# Shaping a nanobody against Kingella DNA primase

The target is DNA primase from Kingella, possibly a single domain of it: MQRLNSEVIKQAATGQWRYILPCIGIPESSLSNKHQPCPLCGGKDRYRFDDKQGLGTYICNQCGAGDGFGFIMQWQQCSFPEALETVARILGIEQGAVEPNTA

The starting nanobody, numbered sequentially along its chain: QVQLQESGGGLVQAGGSLRLSCAASGSIDEFLAMGWYRQAPGKLRELVAAIYDDGETDYADSVKGRFTISRDNAKNTVYLQMNSLKAEDTAVYYCNAKVLIGSRAGDYWGQGTQVTVSS

Backbone model:
Amino acid sequence: MQRLNSEVIKQAATGQWRYILPCIGIPESSLSNKHQPCPLCGGKDRYRFDDKQGLGTYICNQCGAGDGFGFIMQWQQCSFPEALETVARILGIEQGAVEPNTA
Amino acid sequence: QVQLQESGGGLVQAGGSLRLSCAASGSIDEFLAMGWYRQAPGKLRELVAAIYDDGETDYADSVKGRFTISRDNAKNTVYLQMNSLKAEDTAVYYCNAKVLIGSRAGDYWGQGTQVTVSS
Repeated sequence: MQRLNSEVIKQAATGQWRYILPCIGIPESSLSNKHQPCPLCGGKDRYRFDDKQGLGTYICNQCGAGDGFGFIMQWQQCSFPEALETVARILGIEQGAVEPNTA
Repeated sequence: QVQLQESGGGLVQAGGSLRLSCAASGSIDEFLAMGWYRQAPGKLRELVAAIYDDGETDYADSVKGRFTISRDNAKNTVYLQMNSLKAEDTAVYYCNAKVLIGSRAGDYWGQGTQVTVSS
């Protein structure tokens, strides 16, 4: 398995979160910049998807805030590297192309 | 490495007013939201008020019409004006900041300030 370059994946994901998140089962209704039920905790009218700087940011007044990778980590109960891998698969970032990993 | 410094708490008689302040410092690229939460003994921490980067606000039903949240962006400071205070408002009030640092977003909390409303 080729090592994933986190900066390449982060850059490719920027501006793509309205595409990425439905691919993992998030309802499109949760992706408005208006108060919605929180997909993470189910709480009424406490979730906003504001996608700041194209980073997939969200705010929940109970669950807290996060970016698109943070959302995937909570949604799938996975680590940050696992969230990177999920996004790479969705965006079609090739595992066979090798660049030095720079954290 | 965000620090939130609250001030303005204290003892006040029912019907009175207090103004809480919270100053944020540290390496913050952008604020997503700032707000106030409160926790009374034996109860869960609950939202009181939030203000978002676009200026929109949210309030708990129990404080609507009595409390006002505002922000001074030049000072990275959020305020909570609390009018017509009731005994039920007695709690530790915590400042919260939802921020972006680099490419990651997260929450930071103050240490809390006590508000006590006497009858």

All structures and binding outcomes here are computed predictions; none has been measured.

## Around the three CDR loops

The first trial changes the nanobody's D to L at position 58 and A to D at position 105. D58 hydrogen-bonds to target H35, while A105 rests on target G66 and D67, making a backbone hydrogen bond to the latter. Is this likely to hurt binding?

Yes, severely, and no reliable pose emerges. Losing a polar contact or placing an acid beside D67 could be responsible.

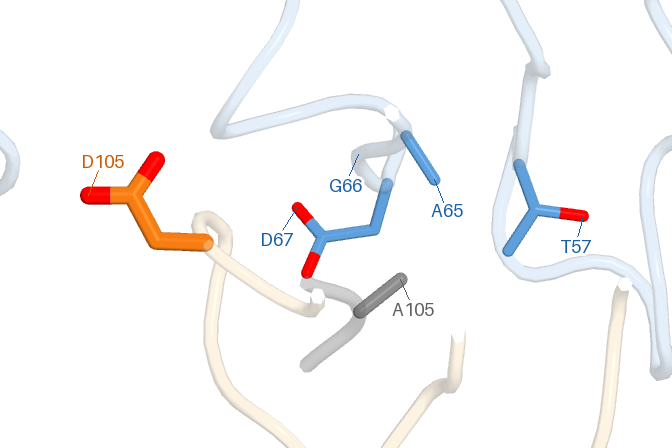
A to D at position 105, overlaid on the parent's pose near target G66 and D67, with the old side chain gray, the new orange and target residues blue. These views use one predicted model apiece and draw its polar contacts as dashes; only those that persist from model to model count as bonds in the text.

Binder L32 lies against target K52, T57 and I59, and binder L100 against target Q53 and L55. Which way does affinity move with L to V at position 32 and L to F at position 100?

Sharply downward, the prediction says, with no trustworthy pose. Valine may reach too little, or phenylalanine may crowd its site.

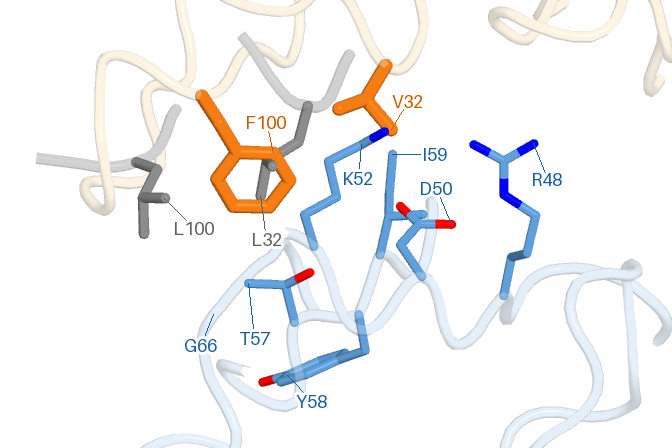
L to V at position 32 and L to F at position 100, near target K52, T57 and I59.

Next come E to S at position 30, E to D at 56, L to I at 100 and S to G at 103. On the target, E30 salt-bridges K52 and hydrogen-bonds to Q53, E56 pairs with R48, L100 meets Q53 and L55, and S103 grazes K10, L55 and D67. Does this variant hold on as well?

Yes, and it is predicted to do better, becoming the parent sequence. S30 gives up the salt bridge, D56 keeps its own, and I100 lies against K52 and L55. Binder F31 gains a backbone hydrogen bond to K52. A better fit there may help, though no mutation can be singled out.

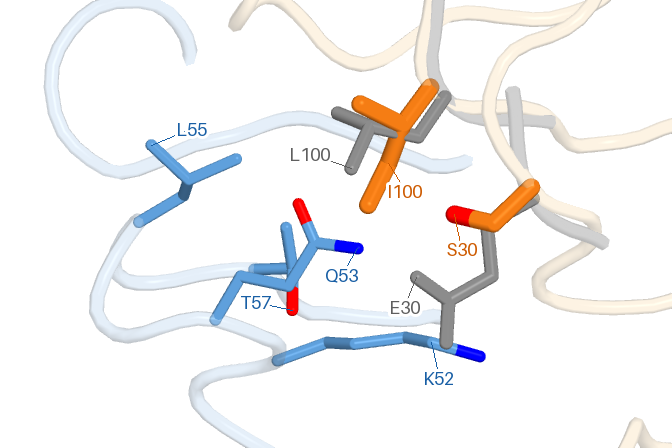
L to I at position 100 and E to S at position 30, near target K52, Q53 and L55.

L32 still covers target K52, T57 and I59, and D58 now hydrogen-bonds to target H35 and N61. Does binding get worse or better with L to Y at position 32 and D to N at position 58?

Much worse, most likely. Y32 keeps the same neighbors, but N58 merely rests on H35. Binder F31 and Y37 lose their hydrogen bonds to K52 and N61, respectively, suggesting that the disturbance spreads.

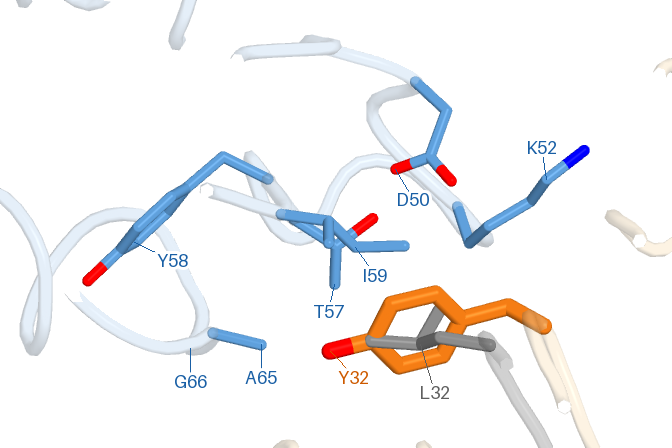
L to Y at position 32, near target K52, T57 and I59.

## CDR2 and target R48

This trial changes Y to R at position 52, D to N at 54, I to L at 100 and G to L at 106. On the target, Y52 touches R48 and I59 and hydrogen-bonds to N61, D54 salt-bridges R48, I100 meets K52 and L55, and G106 skims A65. Might the variant bind more poorly?

Yes, poorer binding is expected. R52 loses the N61 bond and brings positive charge close to R48, a plausible source of repulsion. N54 also drops its salt bridge, and L100 leaves K52.

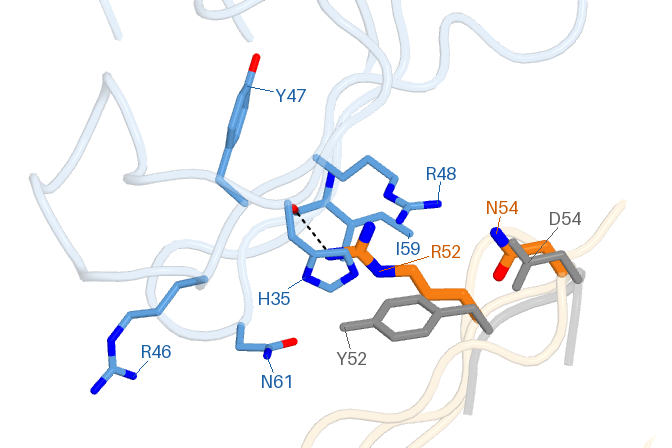
Y to R at position 52 and D to N at position 54, near target R48, I59 and N61.

Binder D56 forms a salt bridge with target R48. What is the outcome of D to E at position 56?

Predicted binding is about unchanged, and the parent sequence keeps D56. The longer acid retains the bridge and gains a hydrogen bond to target H35 as binder D58 loses its own, perhaps an even trade.

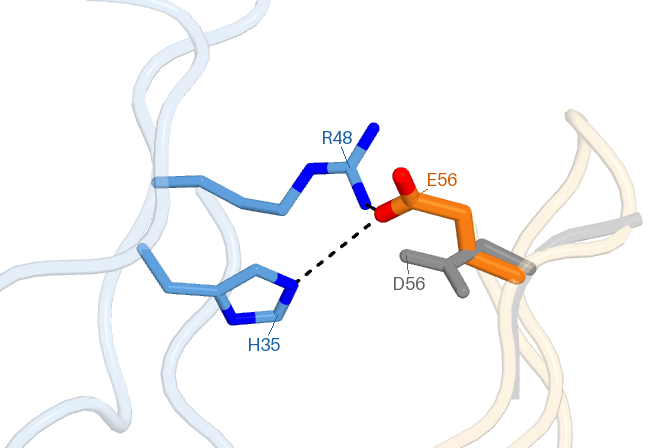
D to E at position 56, near target H35 and R48.

## The CDR3 and CDR1 contacts

Binder G106 brushes target A65, while D107 sits against target G64 and hydrogen-bonds to the A65 backbone. Are G to F at position 106 and D to W at position 107 likely to hurt?

Yes, a large loss is predicted, without a dependable pose. Two aromatic rings may not fit where the loop runs so near the target's backbone.

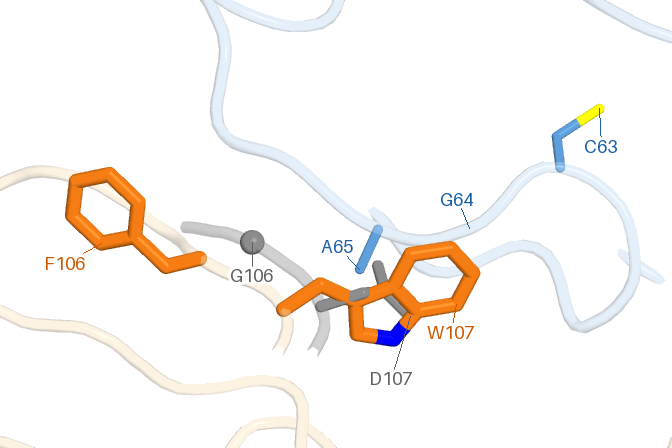
D to W at position 107 and G to F at position 106, near target G64 and A65.

Binder D56 pairs with target R48, and R104 lies along target K10, D67 and F80, salt-bridging D67. Where does affinity go with D to E at position 56 and R to A at position 104?

It likely falls steeply. E56 keeps its bridge, but A104 hardly reaches D67. Since E56 alone is neutral, the loss points to position 104, presumably through the arginine's missing charge and reach.

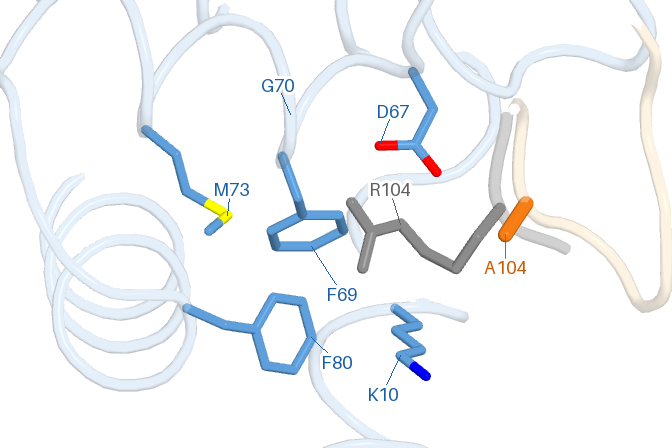
R to A at position 104, near target K10, D67 and F80.

With L to S at position 32, replacing the leucine against target K52, T57 and I59, does the nanobody hold on as well?

No, its modelled grip is far weaker. Serine only grazes target D50, K52 and I59, and binder F31, Y37 and D107 also shed contacts. The leucine's nonpolar bulk appears to steady the wider interface.

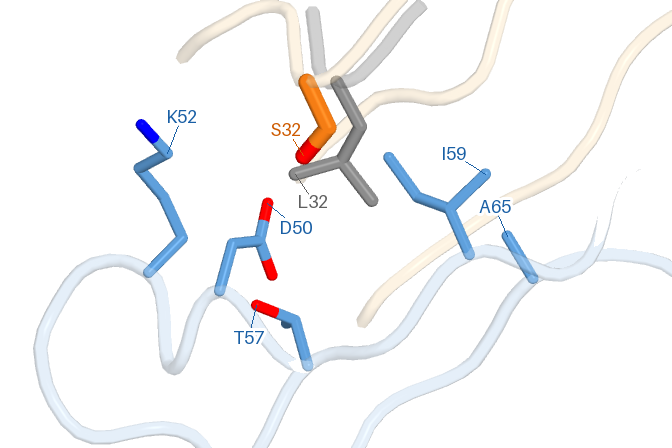
L to S at position 32, near target D50, K52, T57 and I59.

## Around target I59 and N61

Binder A50 scarcely reaches target N61, while Y52 hydrogen-bonds to it and leans on target R48 and I59. Is binding worse or better with A to T at position 50 and Y to Q at position 52?

Better, most likely, and both mutations join the parent sequence. T50 takes over the N61 hydrogen bond, while Q52 bonds to R48 and stays against I59. Binder L47 and D58 also engage target R46. The two polar side chains may usefully divide the tyrosine's work.

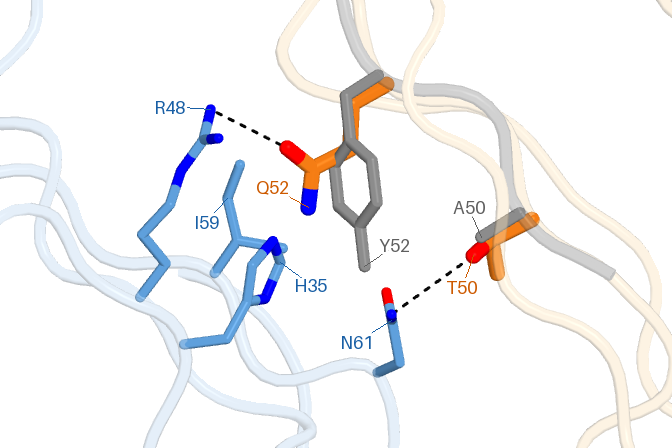
Y to Q at position 52 and A to T at position 50, near target R48, I59 and N61.

Now take S to D at position 30, Q to Y at 52, K to E at 98 and A to P at 105. On the target, S30 hydrogen-bonds to Q53, Q52 engages R48 and I59, K98 lies across I59, G64 and A65, and A105 meets G66 and D67. Should we expect poorer binding?

Yes, far poorer, and the predicted pose is unreliable. Proline could disrupt the backbone hydrogen bond to D67, but the charge reversal at 98 is another suspect.

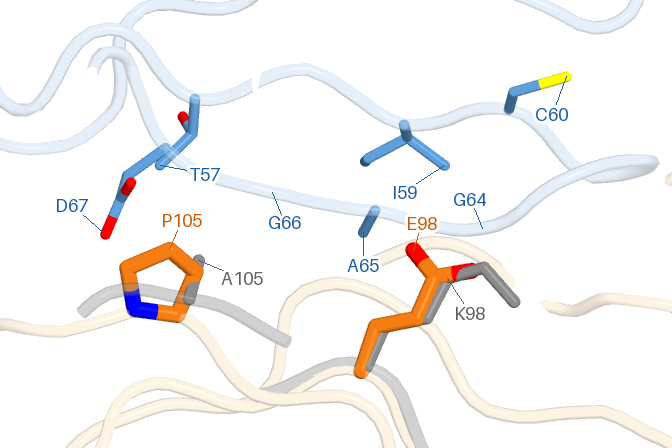
K to E at position 98 and A to P at position 105, overlaid on the parent's pose near target I59, G64 and D67.

Binder T50 and D58 hydrogen-bond to target N61, and D58 salt-bridges target R46. Binder Y59 brushes R46, and G103 skims target L55 and D67. What comes of T to H at position 50, D to F at 58, Y to F at 59 and G to S at 103?

Predicted binding is greatly impaired. H50 keeps the N61 bond, but F58 only rests on target H35, and binder L47 leaves R46. Losing the contacts around that arginine probably contributes.

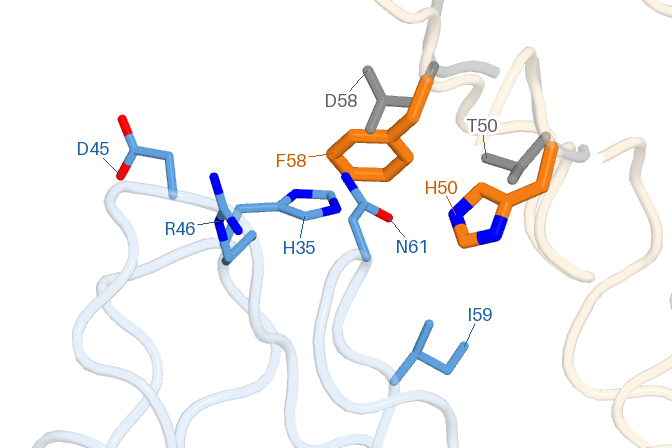
D to F at position 58 and T to H at position 50, near target H35, R46 and N61.

## Along the CDR3 loop

Binder I101 has no lasting target contact, and G103 lightly touches target L55 and D67. Are I to V at position 101 and G to Y at position 103 likely to hurt?

Yes, predicted binding suffers badly. V101 stays uninvolved, Y103 reaches target K10 and Q11, and contacts elsewhere are both gained and lost. These shifts do not explain so large a drop.

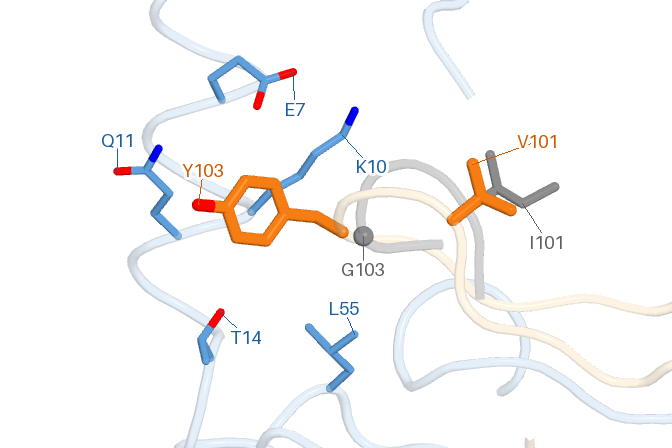
G to Y at position 103 and I to V at position 101, near target K10, Q11 and L55.

Another trial combines I to T at position 100, G to K at 103, G to S at 106 and D to W at 107. On the target, I100 meets K52 and L55, the glycines graze L55, D67 and A65, and D107 holds G64 and the A65 backbone. Which way does affinity shift?

Far downward, by prediction, with no credible pose. Both variants carrying W107 fare badly, which casts suspicion on it without isolating it.

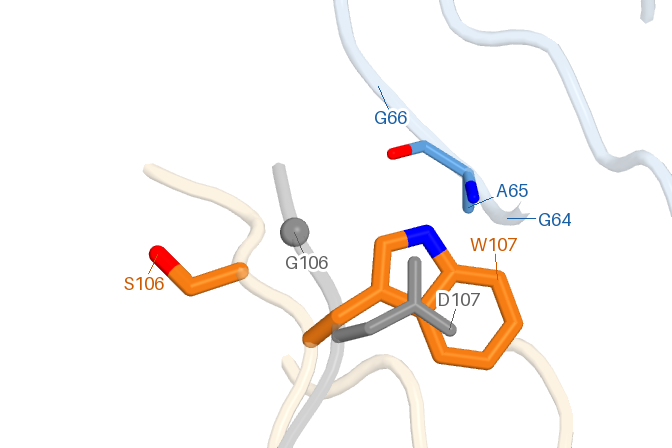
D to W at position 107 and G to S at position 106, overlaid on the parent's pose near target G64, A65 and G66.

## The acidic residues of CDR2

Binder D54 salt-bridges target R48. Does the nanobody hold on as well with only D to N at position 54?

Yes, and it should hold better, so this becomes the parent sequence. N54 hardly touches R48, but binder D53 takes up the bridge, despite sitting near target D50, and I100 gains contact with target T57. The neighboring acids may have been competing for one arginine.

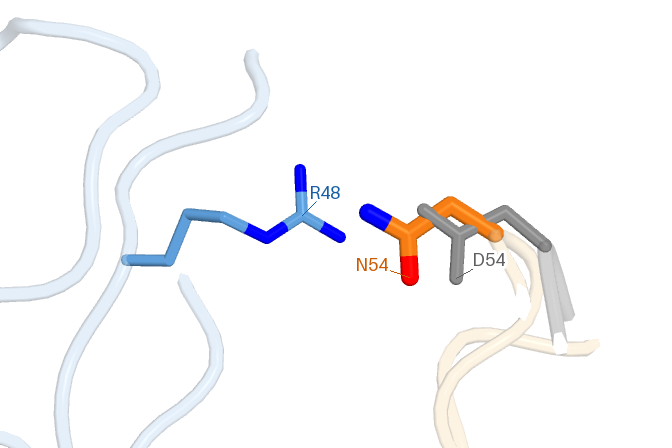
D to N at position 54, near target R48.

Consider S to F at position 30, D to Q at 53, D to F at 58 and A to S at 105. On the target, S30 brushes K52 and Q53, D53 bridges R48 and K52, D58 engages R46 and N61, and A105 rests on G66 and D67. Does binding get worse or better?

Much worse, most likely, and the pose is too uncertain to read. Removing two acids that face positive charges is a plausible cause.

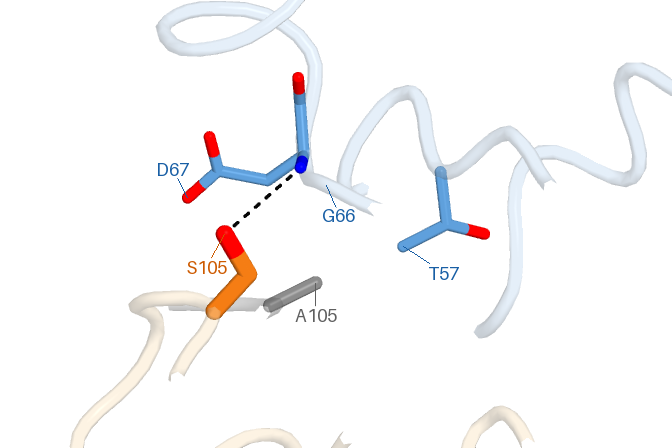
A to S at position 105, near target T57, G66 and D67.

## What this target wants

The best design, predicted to bind far better than the start, is: QVQLQESGGGLVQAGGSLRLSCAASGSIDSFLAMGWYRQAPGKLRELVATIQDNGDTDYADSVKGRFTISRDNAKNTVYLQMNSLKAEDTAVYYCNAKVIIGGRAGDYWGQGTQVTVSS

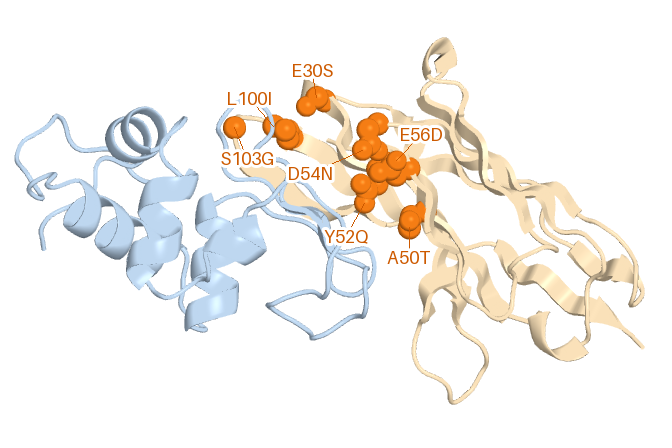
The whole final complex, with the target pale blue, the binder pale orange and side chains that differ from the start as orange spheres.

The predictions favor a medium-sized nonpolar anchor, L32, against target K52, T57 and I59, and a long, positive R104 against target D67 and F80. These two have the clearest support.

Facing target R46, R48 and K52, they favor well-placed acids at binder positions 53 and 58, with neutral N54. Either acid serves at 56. The polar pair T50 and Q52 supplies hydrogen bonds to target N61 and R48.

Combined mutations suggest, less firmly, keeping binder K98, aliphatic I100, small G103 and A105, and D107 against the target's backbone. They argue against positive charge at 52, losing the acid at 58, and aromatic bulk at 103, 106 or 107.